An arginine, long and positively charged, stands out from a helix on the surface of the target, a GNAT family N-acyltransferase from Breznakia. Beside it lies a small hydrophobic patch edged with asparagines and glutamates. The binder is a helical minibinder of 77 residues. Nothing here is measured in a laboratory: the structures are computed, and each effect is judged from the predicted interface.

Target sequence: MKFEIAIIQDLVELTELLENAKVEMETHHIYQWNQKYPNRNSIVNDIENEELYILKNDENQIVCMGTFTKNAIQGIQTKAVNDAIFIKRLIVKRDACGKGLSRELIDSFIKEKNIHDVDLYSCTNHTNIPMQKVLEKMNFVNIEAFTIKERTTYGPFYLYYMKAGEQIDK

Starting binder sequence: NVQLDKLIYVLELFIPQVKDEKDKAMLQGHLNALYKIRAEGLTPKSAKYVNFVAKFLVKFMKAYFDAHGVGPWPKKQ

Here is the predicted structure of the unmutated complex.
Amino acid sequence: MKFEIAIIQDLVELTELLENAKVEMETHHIYQWNQKYPNRNSIVNDIENEELYILKNDENQIVCMGTFTKNAIQGIQTKAVNDAIFIKRLIVKRDACGKGLSRELIDSFIKEKNIHDVDLYSCTNHTNIPMQKVLEKMNFVNIEAFTIKERTTYGPFYLYYMKAGEQIDK
Amino acid sequence: NVQLDKLIYVLELFIPQVKDEKDKAMLQGHLNALYKIRAEGLTPKSAKYVNFVAKFLVKFMKAYFDAHGVGPWPKKQ
């Protein structure tokens, strides 16, 4: 896989990846996102901030995306310190699932930025069991349950934590 | 060139939703220049211009969407 920062030329493919993920979650009753959020403007904003990263296969197709930002998740009680990074909008293309691509994206980001002793956070809804398992396999630990004000009917979201540079790889 | 073709396509999808005629004319001017570059082939000078358009477009689209919301976009298949 090729690890790259997303550029505006990627917008159409990224929009399709995002909307397909939203349909997939709805189909499996995973309460994470809704029709209004995230959207194409979320992608444009992440690209403009230089926070959106991707993996491309040998056919130059985007198979994984994720946003790495210092902007904290609203509603958490955990106080992030300086050097905290929040991983948002982590998506693997459906036909590429089960190949460790989320791990590859995060590991590639850590290596590219030469990150040490940085707190990594991600969150997912209690209904999103597949993402919970992915995060746990990567040695993230569930440290907080919280609610998101615009999505209170979705029930609790879980905040997952890992310190960059700590791994349980074999 | 795949990246030039992708940039052209983003502009082709975005320009029709732009309401301000002055902005629309400016964006169309960039699109027309990109068509010419695609037809003639990239040079180091025109590649710098293509990169400038890409960086400009991301900023323009962010500001546009912040002010006007996300417009309709054709769905694939």

At the start, the binder's third helix lays Val58 and Met61 over the hydrophobic patch, formed by target Ile8, Leu11, Val44 and Ile47. Its first helix meets target Gln9, Leu11 and Val12, and its tail loop reaches the arginine, Arg40. Each mutant is compared with the working design, the best so far, and all changes are to the binder.

What happens with F65W and H68Y in the third helix and G71P in the tail? The predicted effect is negative. Trp65 keeps the phenylalanine's contacts with target Asn41 and Val44 and adds Arg40, while Pro71 preserves the glycine's backbone hydrogen bond to Arg40. Position 68 has no steady partner either way. Binder Met61 loses target Leu11, which may be the cost, and the starting design stays.

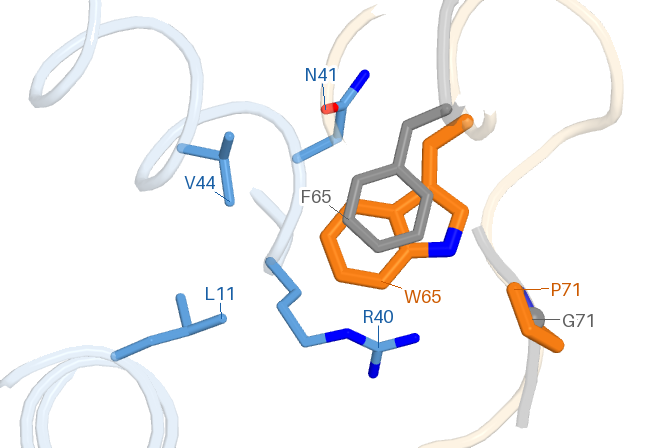
F65W and G71P near target Leu11, Arg40, Asn41 and Val44, with old side chains in gray, new ones in orange and target residues in blue. Only one of the repeated predictions is pictured each time, with dashes for its possible hydrogen bonds; only those that persist from model to model count as bonds in the text.

How does the third helix take V58D, K62A and D66E? The predicted effect is strongly negative, and the binder finds no reliable placement. Val58 normally nestles against target Ile8, Ile47 and Glu48, so an aspartate would put charge beside hydrophobic groups and another acid. The mutant also gives up Lys62, which lies along target Asn45 and Glu48, and lengthens Asp66, which hydrogen-bonds to target Asn41.

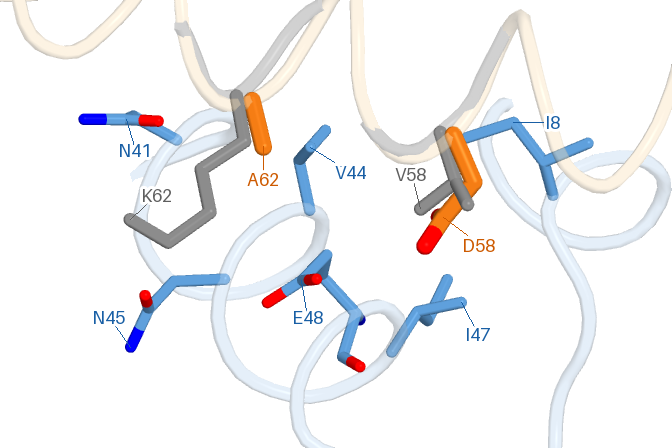
V58D and K62A overlaid near target Ile8, Val44, Asn45, Ile47 and Glu48.

What about Y9H and Q17E in the first helix, together with F65W? Here the predicted effect is positive. Where Gln17 only grazes target Arg40, Glu17 forms a salt bridge with it, a plausible source of the gain. His9 rests on target Val12 as the tyrosine does. Trp65 holds target Asn41 but not Val44, and binder Val70 eases off Asn41. All three changes enter the working design.

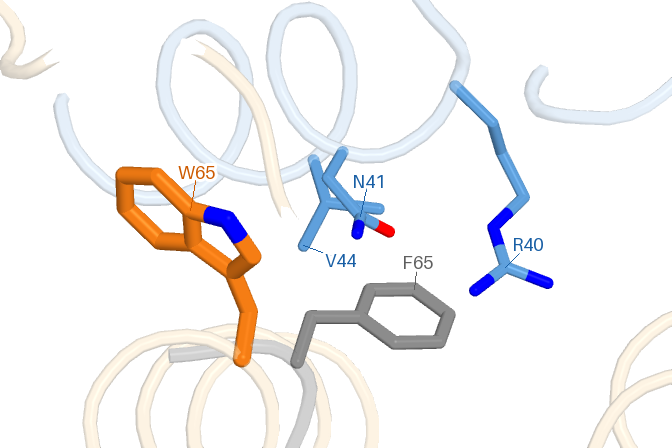
F65W beside target Arg40, Asn41 and Val44.

What follows from L57W and M61Q in the third helix, with W73R in the tail? A large negative effect is predicted, with no dependable pose. Met61 covers target Ile8 and Leu11, a setting that probably suits a polar glutamine poorly. Tryptophan adds bulk where Leu57 just brushes Ile8, and Trp73 has no steady contact to lose in the working design.

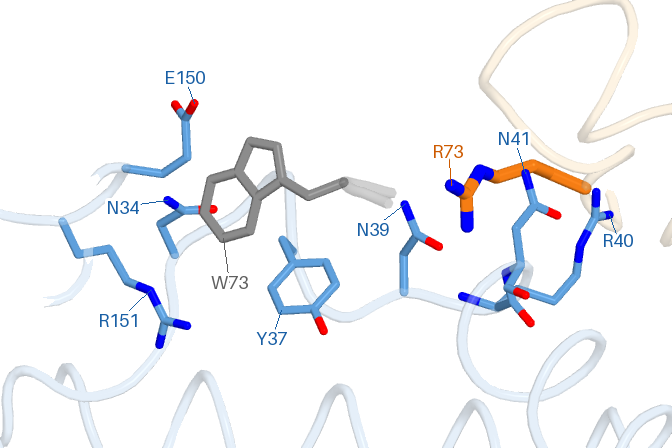
W73R overlaid near target Tyr37, Arg40, Glu150 and Arg151.

Can the first helix take F14D and E17R, with K75R in the tail? The predicted effect is sharply negative. Arg17 gives up the salt bridge to target Arg40, as expected of a like charge. Asp14 forms its own bridge to Arg40 and binder Leu57 settles onto target Ile8, but these do not compensate. Phe14 has no steady target contact and may instead support the binder's fold. Position 75 stays free.

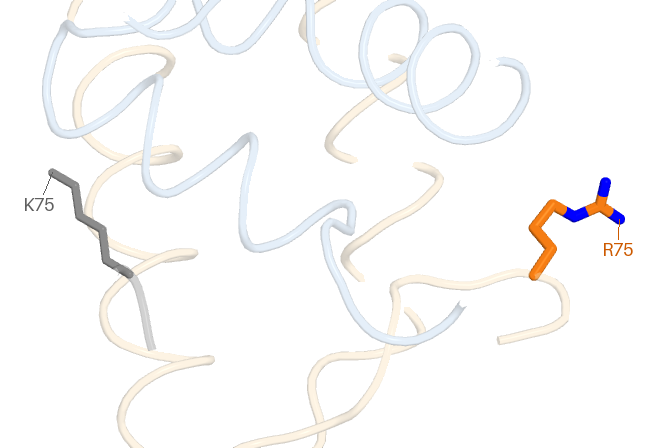
K75R in overlay, with no target residue near enough to draw.

Where do Q3E and L7R in the first helix, plus W73Y, lead? They lead to a strongly negative predicted effect and an uncertain placement. Leu7 leans on target Gln9, and arginine would bring charge to that close contact. Gln3 only skims target Ile7 and Gln9, and Trp73 has no stable partner, so Leu7 is a reasonable but unproven suspect.

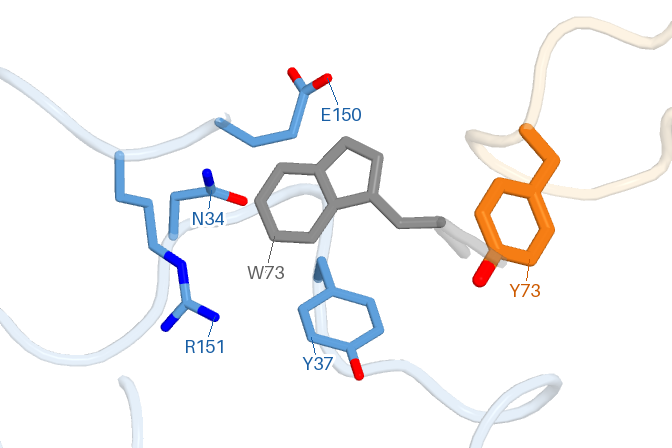
W73Y overlaid near target Asn34, Tyr37, Glu150 and Arg151.

What does F14D do alongside A54L and M61T in the third helix? Together their predicted effect is heavily negative, and no pose is trustworthy. Threonine is shorter and more polar than Met61 and probably cannot cover target Ile8 and Leu11. Leucine may crowd the spot where Ala54 grazes target Ile8 and Gln9, and losing Phe14 could unsettle the binder itself.

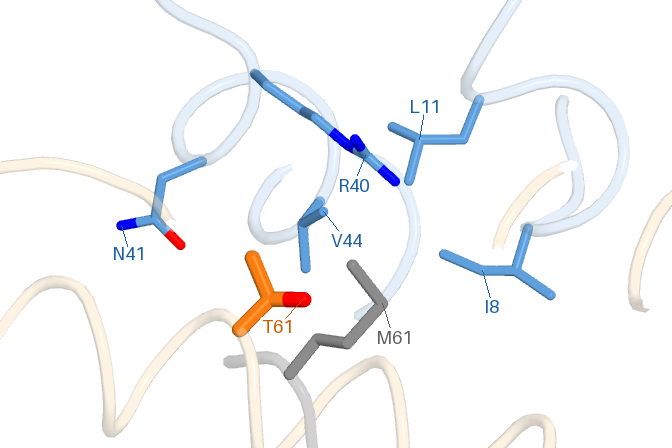
M61T among target Ile8, Leu11 and Val44.

And F14A with M61Q and, in the tail, K76F? The predicted effect is large and negative, again without a settled pose. Of the residues replaced, only Met61 steadily touches the target, at Ile8 and Leu11. Every polar substitute there coincides with loss of the pose, suggesting a need for a hydrophobic side chain, though none is tested alone.

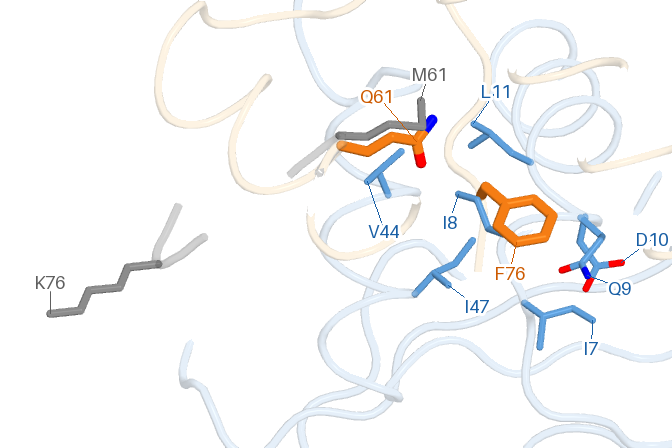
M61Q and K76F overlaid, with target Ile8, Leu11, Val44 and Ile47.

How do L7W, G71A and K75N fare? Their predicted effect is strongly negative, leaving the binding mode unresolved. Neither Gly71 nor Lys75 has a steady contact in the working design. Leu7 does, with target Gln9, and a tryptophan ring may be too large for that space.

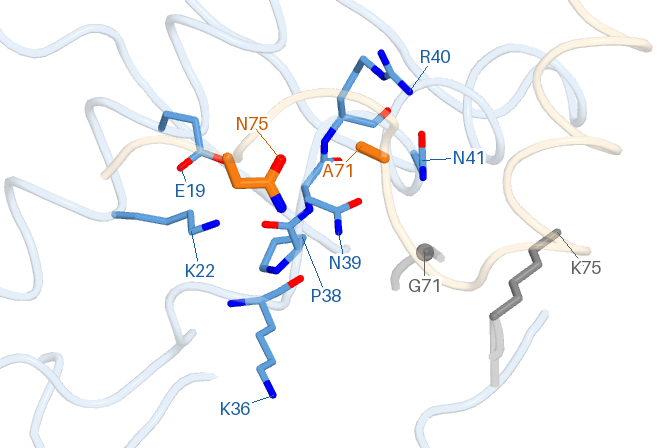
K75N and G71A overlaid near target Lys36, Asn39, Arg40 and Asn41.

What comes of the aromatic set F14Y, E17W and V70F? The predicted effect is negative, and the binder shifts. None of the new rings finds a steady partner. Trp17 forfeits the salt bridge to target Arg40, and Phe70 loses the valine's light touch on target Asn41. Charge appears more useful than bulk at position 17.

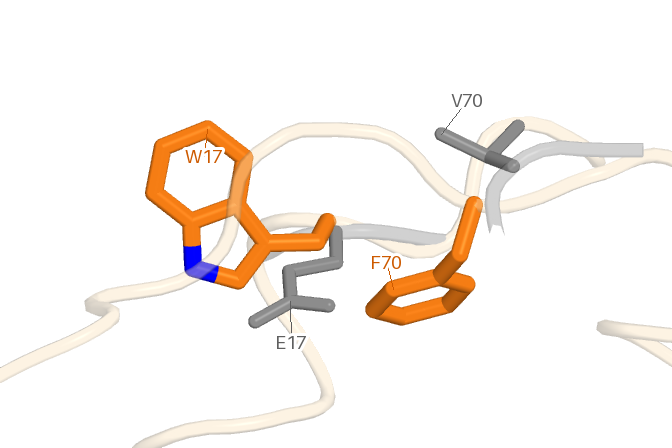
V70F and E17W in overlay, with no target residue within drawing range.

What if V2E, at the start of the first helix, joins V70E and W73N in the tail? This mutant has a positive predicted effect. Glu2 hydrogen-bonds to target Asn60, where valine has no partner. Glu70 goes from the valine's glancing contact to a salt bridge with target Arg40 and a backbone hydrogen bond with Asn41. Asn73 stays free, but binder Gly71 gains a backbone hydrogen bond to target Asn39, and Pro72 and Pro74 meet target Asn45 and Tyr37, respectively. All three changes are carried forward.

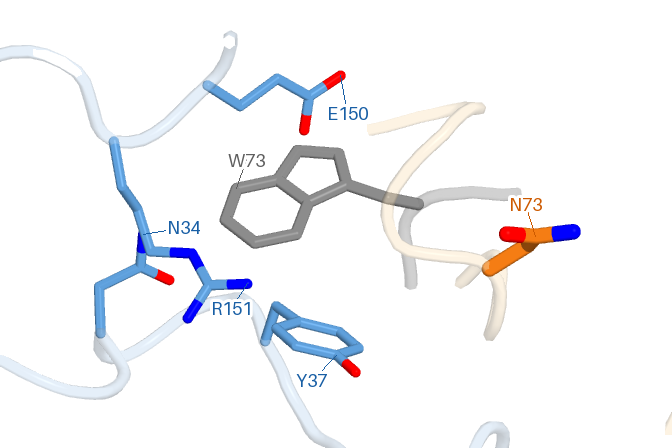
W73N near target Asn34, Tyr37, Glu150 and Arg151.

How does the new working design respond to E2Y, Q3E and E70Y? The effect is predicted to be negative. The tyrosines merely brush target Asn60 and Asn41, losing the glutamates' hydrogen bonds and the bridge to Arg40, while position 3 remains marginal. Binder Met61 gains target Val44, but Trp65 leaves Leu11, and Asp66 and Gly71 lose their hydrogen bonds. The lost polar pairings probably outweigh the gain.

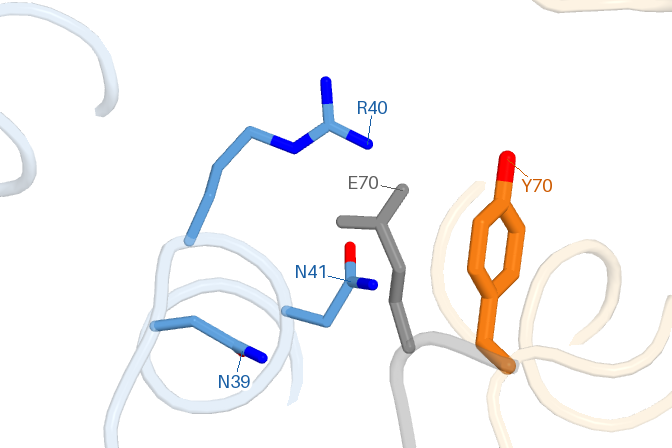
E70Y beside target Asn39, Arg40 and Asn41.

What is the result of L7V with K76L and Q77T at the tail's end? It is a large negative predicted effect, despite new contacts. Leu76 lies against target Tyr37 and bonds through the backbone to Arg89. Thr77 trades the glutamine's faint contacts for hydrogen bonds to target Gln32 and Trp33 and packing against Ile73 and Cys123. Val7 still meets target Gln9, but binder Val10 loses Leu11 and Gly71 loses Asn39. The tail's gains may come at the main site's expense.

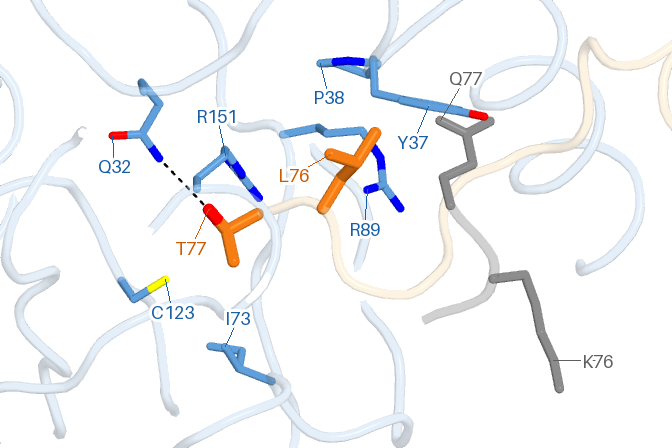
Q77T and K76L in overlay with target Gln32, Tyr37, Ile73, Arg89 and Cys123.

What do N32D in the second helix, Y64D in the third and G71P bring? The predicted effect is positive, with a shift in pose. Pro71 exchanges the glycine's backbone bond to target Asn39 for packing against Lys36 and Tyr37, and its ring may stiffen the loop. Positions 32 and 64 have no steady contact before or after. Binder His9 gains target Val12 and Met61 gains Val44, while Trp65 leaves Leu11, Arg40 and Val44 for Ser42. G71P also appears in the first mutant, so any benefit seems to depend on context. The working design takes all three.

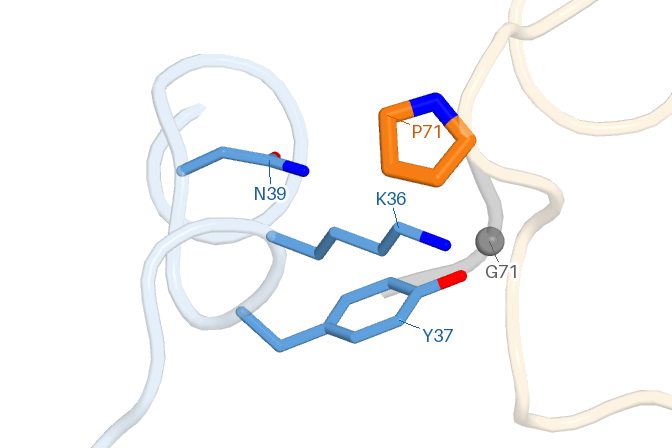
G71P in overlay beside target Lys36, Tyr37 and Asn39.

What happens when E2R and K6I in the first helix accompany V58M? The predicted effect is strongly negative, and the binder adopts a different pose in which none of these positions holds the target. Gone are Glu2's bond to target Asn60, Lys6's contact with Gln9 and salt bridge with Glu13, and Val58's fit against Ile8, Ile47 and Glu48. Removing Lys6's positive charge from near target Lys56 does not offset this.

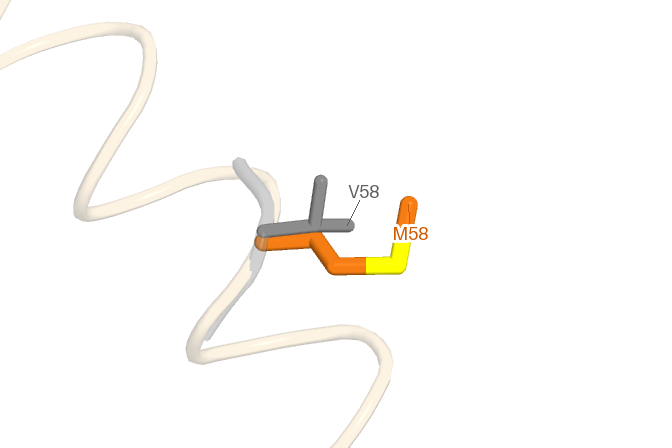
V58M in overlay, with no target residue close enough to show.

How do V10A, K59F and W65F play out? A strongly negative effect is predicted as the pose slides. The smaller Ala10 loses target Leu11 and only grazes Val12. Phe59 abandons target Glu48, a natural neighbor for lysine, and Phe65 keeps Asn41 but not Ser42. The tail's end picks up target Lys88, Gln74 and Tyr37, but binder Pro71 and Pro72 lose their hold on the Tyr37 loop.

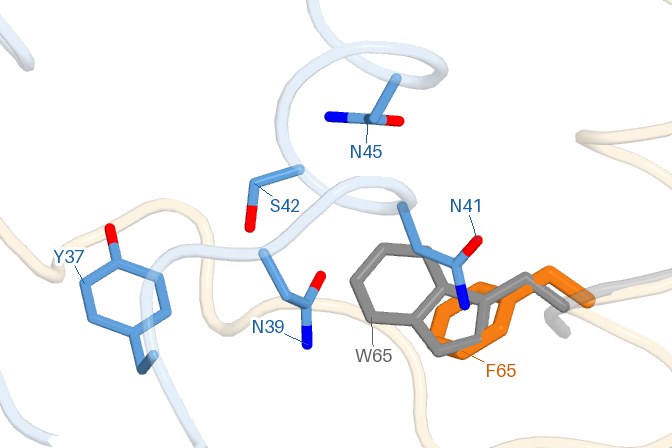
W65F near target Asn39, Asn41, Ser42 and Asn45.

What of E2A, A54G and L57M? Their predicted effect is large and negative, with a displaced pose. Ala2 cannot make the side-chain bond to target Asn60. Met57 only skims target Ile8, where leucine sits firmly, and Gly54 loses a faint touch on Gln9 and may loosen the helix. Farther away, binder Trp65 leaves target Ser42, and Pro71 leaves Lys36 and Tyr37.

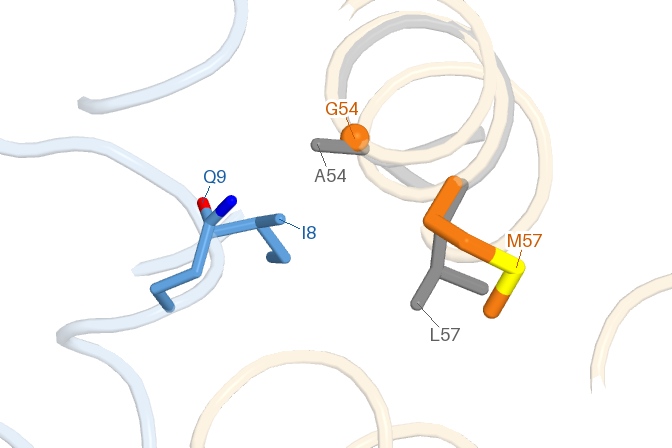
A54G and L57M beside target Ile8 and Gln9.

What do E2N, K59N and P74I do? The predicted effect is strongly negative. Asn2, shorter than glutamate and uncharged, misses target Asn60, and Asn59 scarcely reaches Glu48. Ile74 gives up the proline's seat on target Tyr37 and just brushes Glu150. Binder Trp65 and Pro71 lose the same contacts as in the previous mutant, suggesting that these anchors depend on one another.

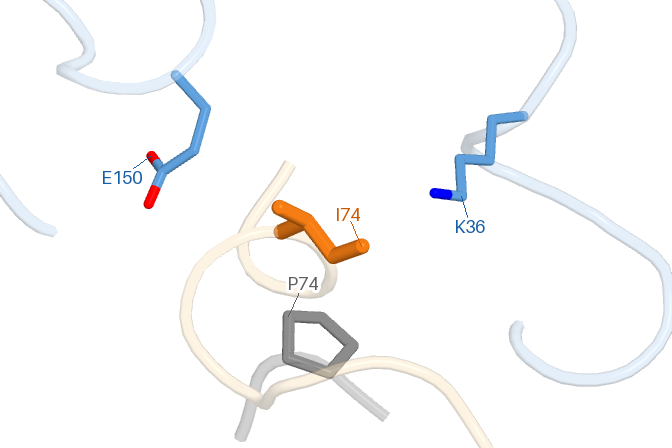
P74I in overlay near target Lys36 and Glu150.

The best design overall is the one completed by N32D, Y64D and G71P, which also carries V2E, Y9H, Q17E, F65W, V70E and W73N. Its predicted interface is confident and far better than the starting one.

Final binder sequence: NEQLDKLIHVLELFIPEVKDEKDKAMLQGHLDALYKIRAEGLTPKSAKYVNFVAKFLVKFMKADWDAHGEPPNPKKQ

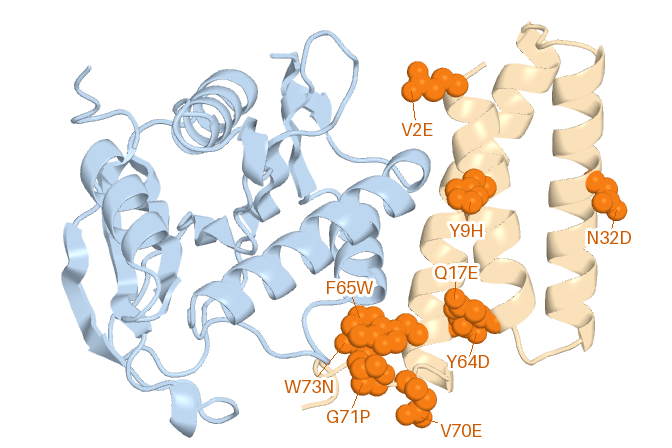
The final complex, with the target in pale blue, the binder in pale orange and side chains that differ from the start as orange spheres.

The predictions favor a hydrophobic center, with binder Val10, Leu57, Val58 and Met61 covering target Ile8, Leu11, Val44 and Ile47. Around it they favor complementary polar groups: Glu17 for target Arg40, Glu2 for Asn60, Lys6 for Glu13, and Lys59 and Lys62 beside Glu48. Rings complete the interface, with His9 on target Val12, Trp65 on Asn41 and Ser42, and tail prolines 71, 72 and 74 along Tyr37. Glu70 arrives with a predicted gain, though its bridge to Arg40 is not among the final model's main contacts.

The predictions disfavor polar residues at binder position 61, replacing Val58, Leu7 or Phe14, removing the acid at 2 or 17, and gaining contacts at the tail's end while losing the central ones. Because the changes come in groups, each of these preferences is an inference.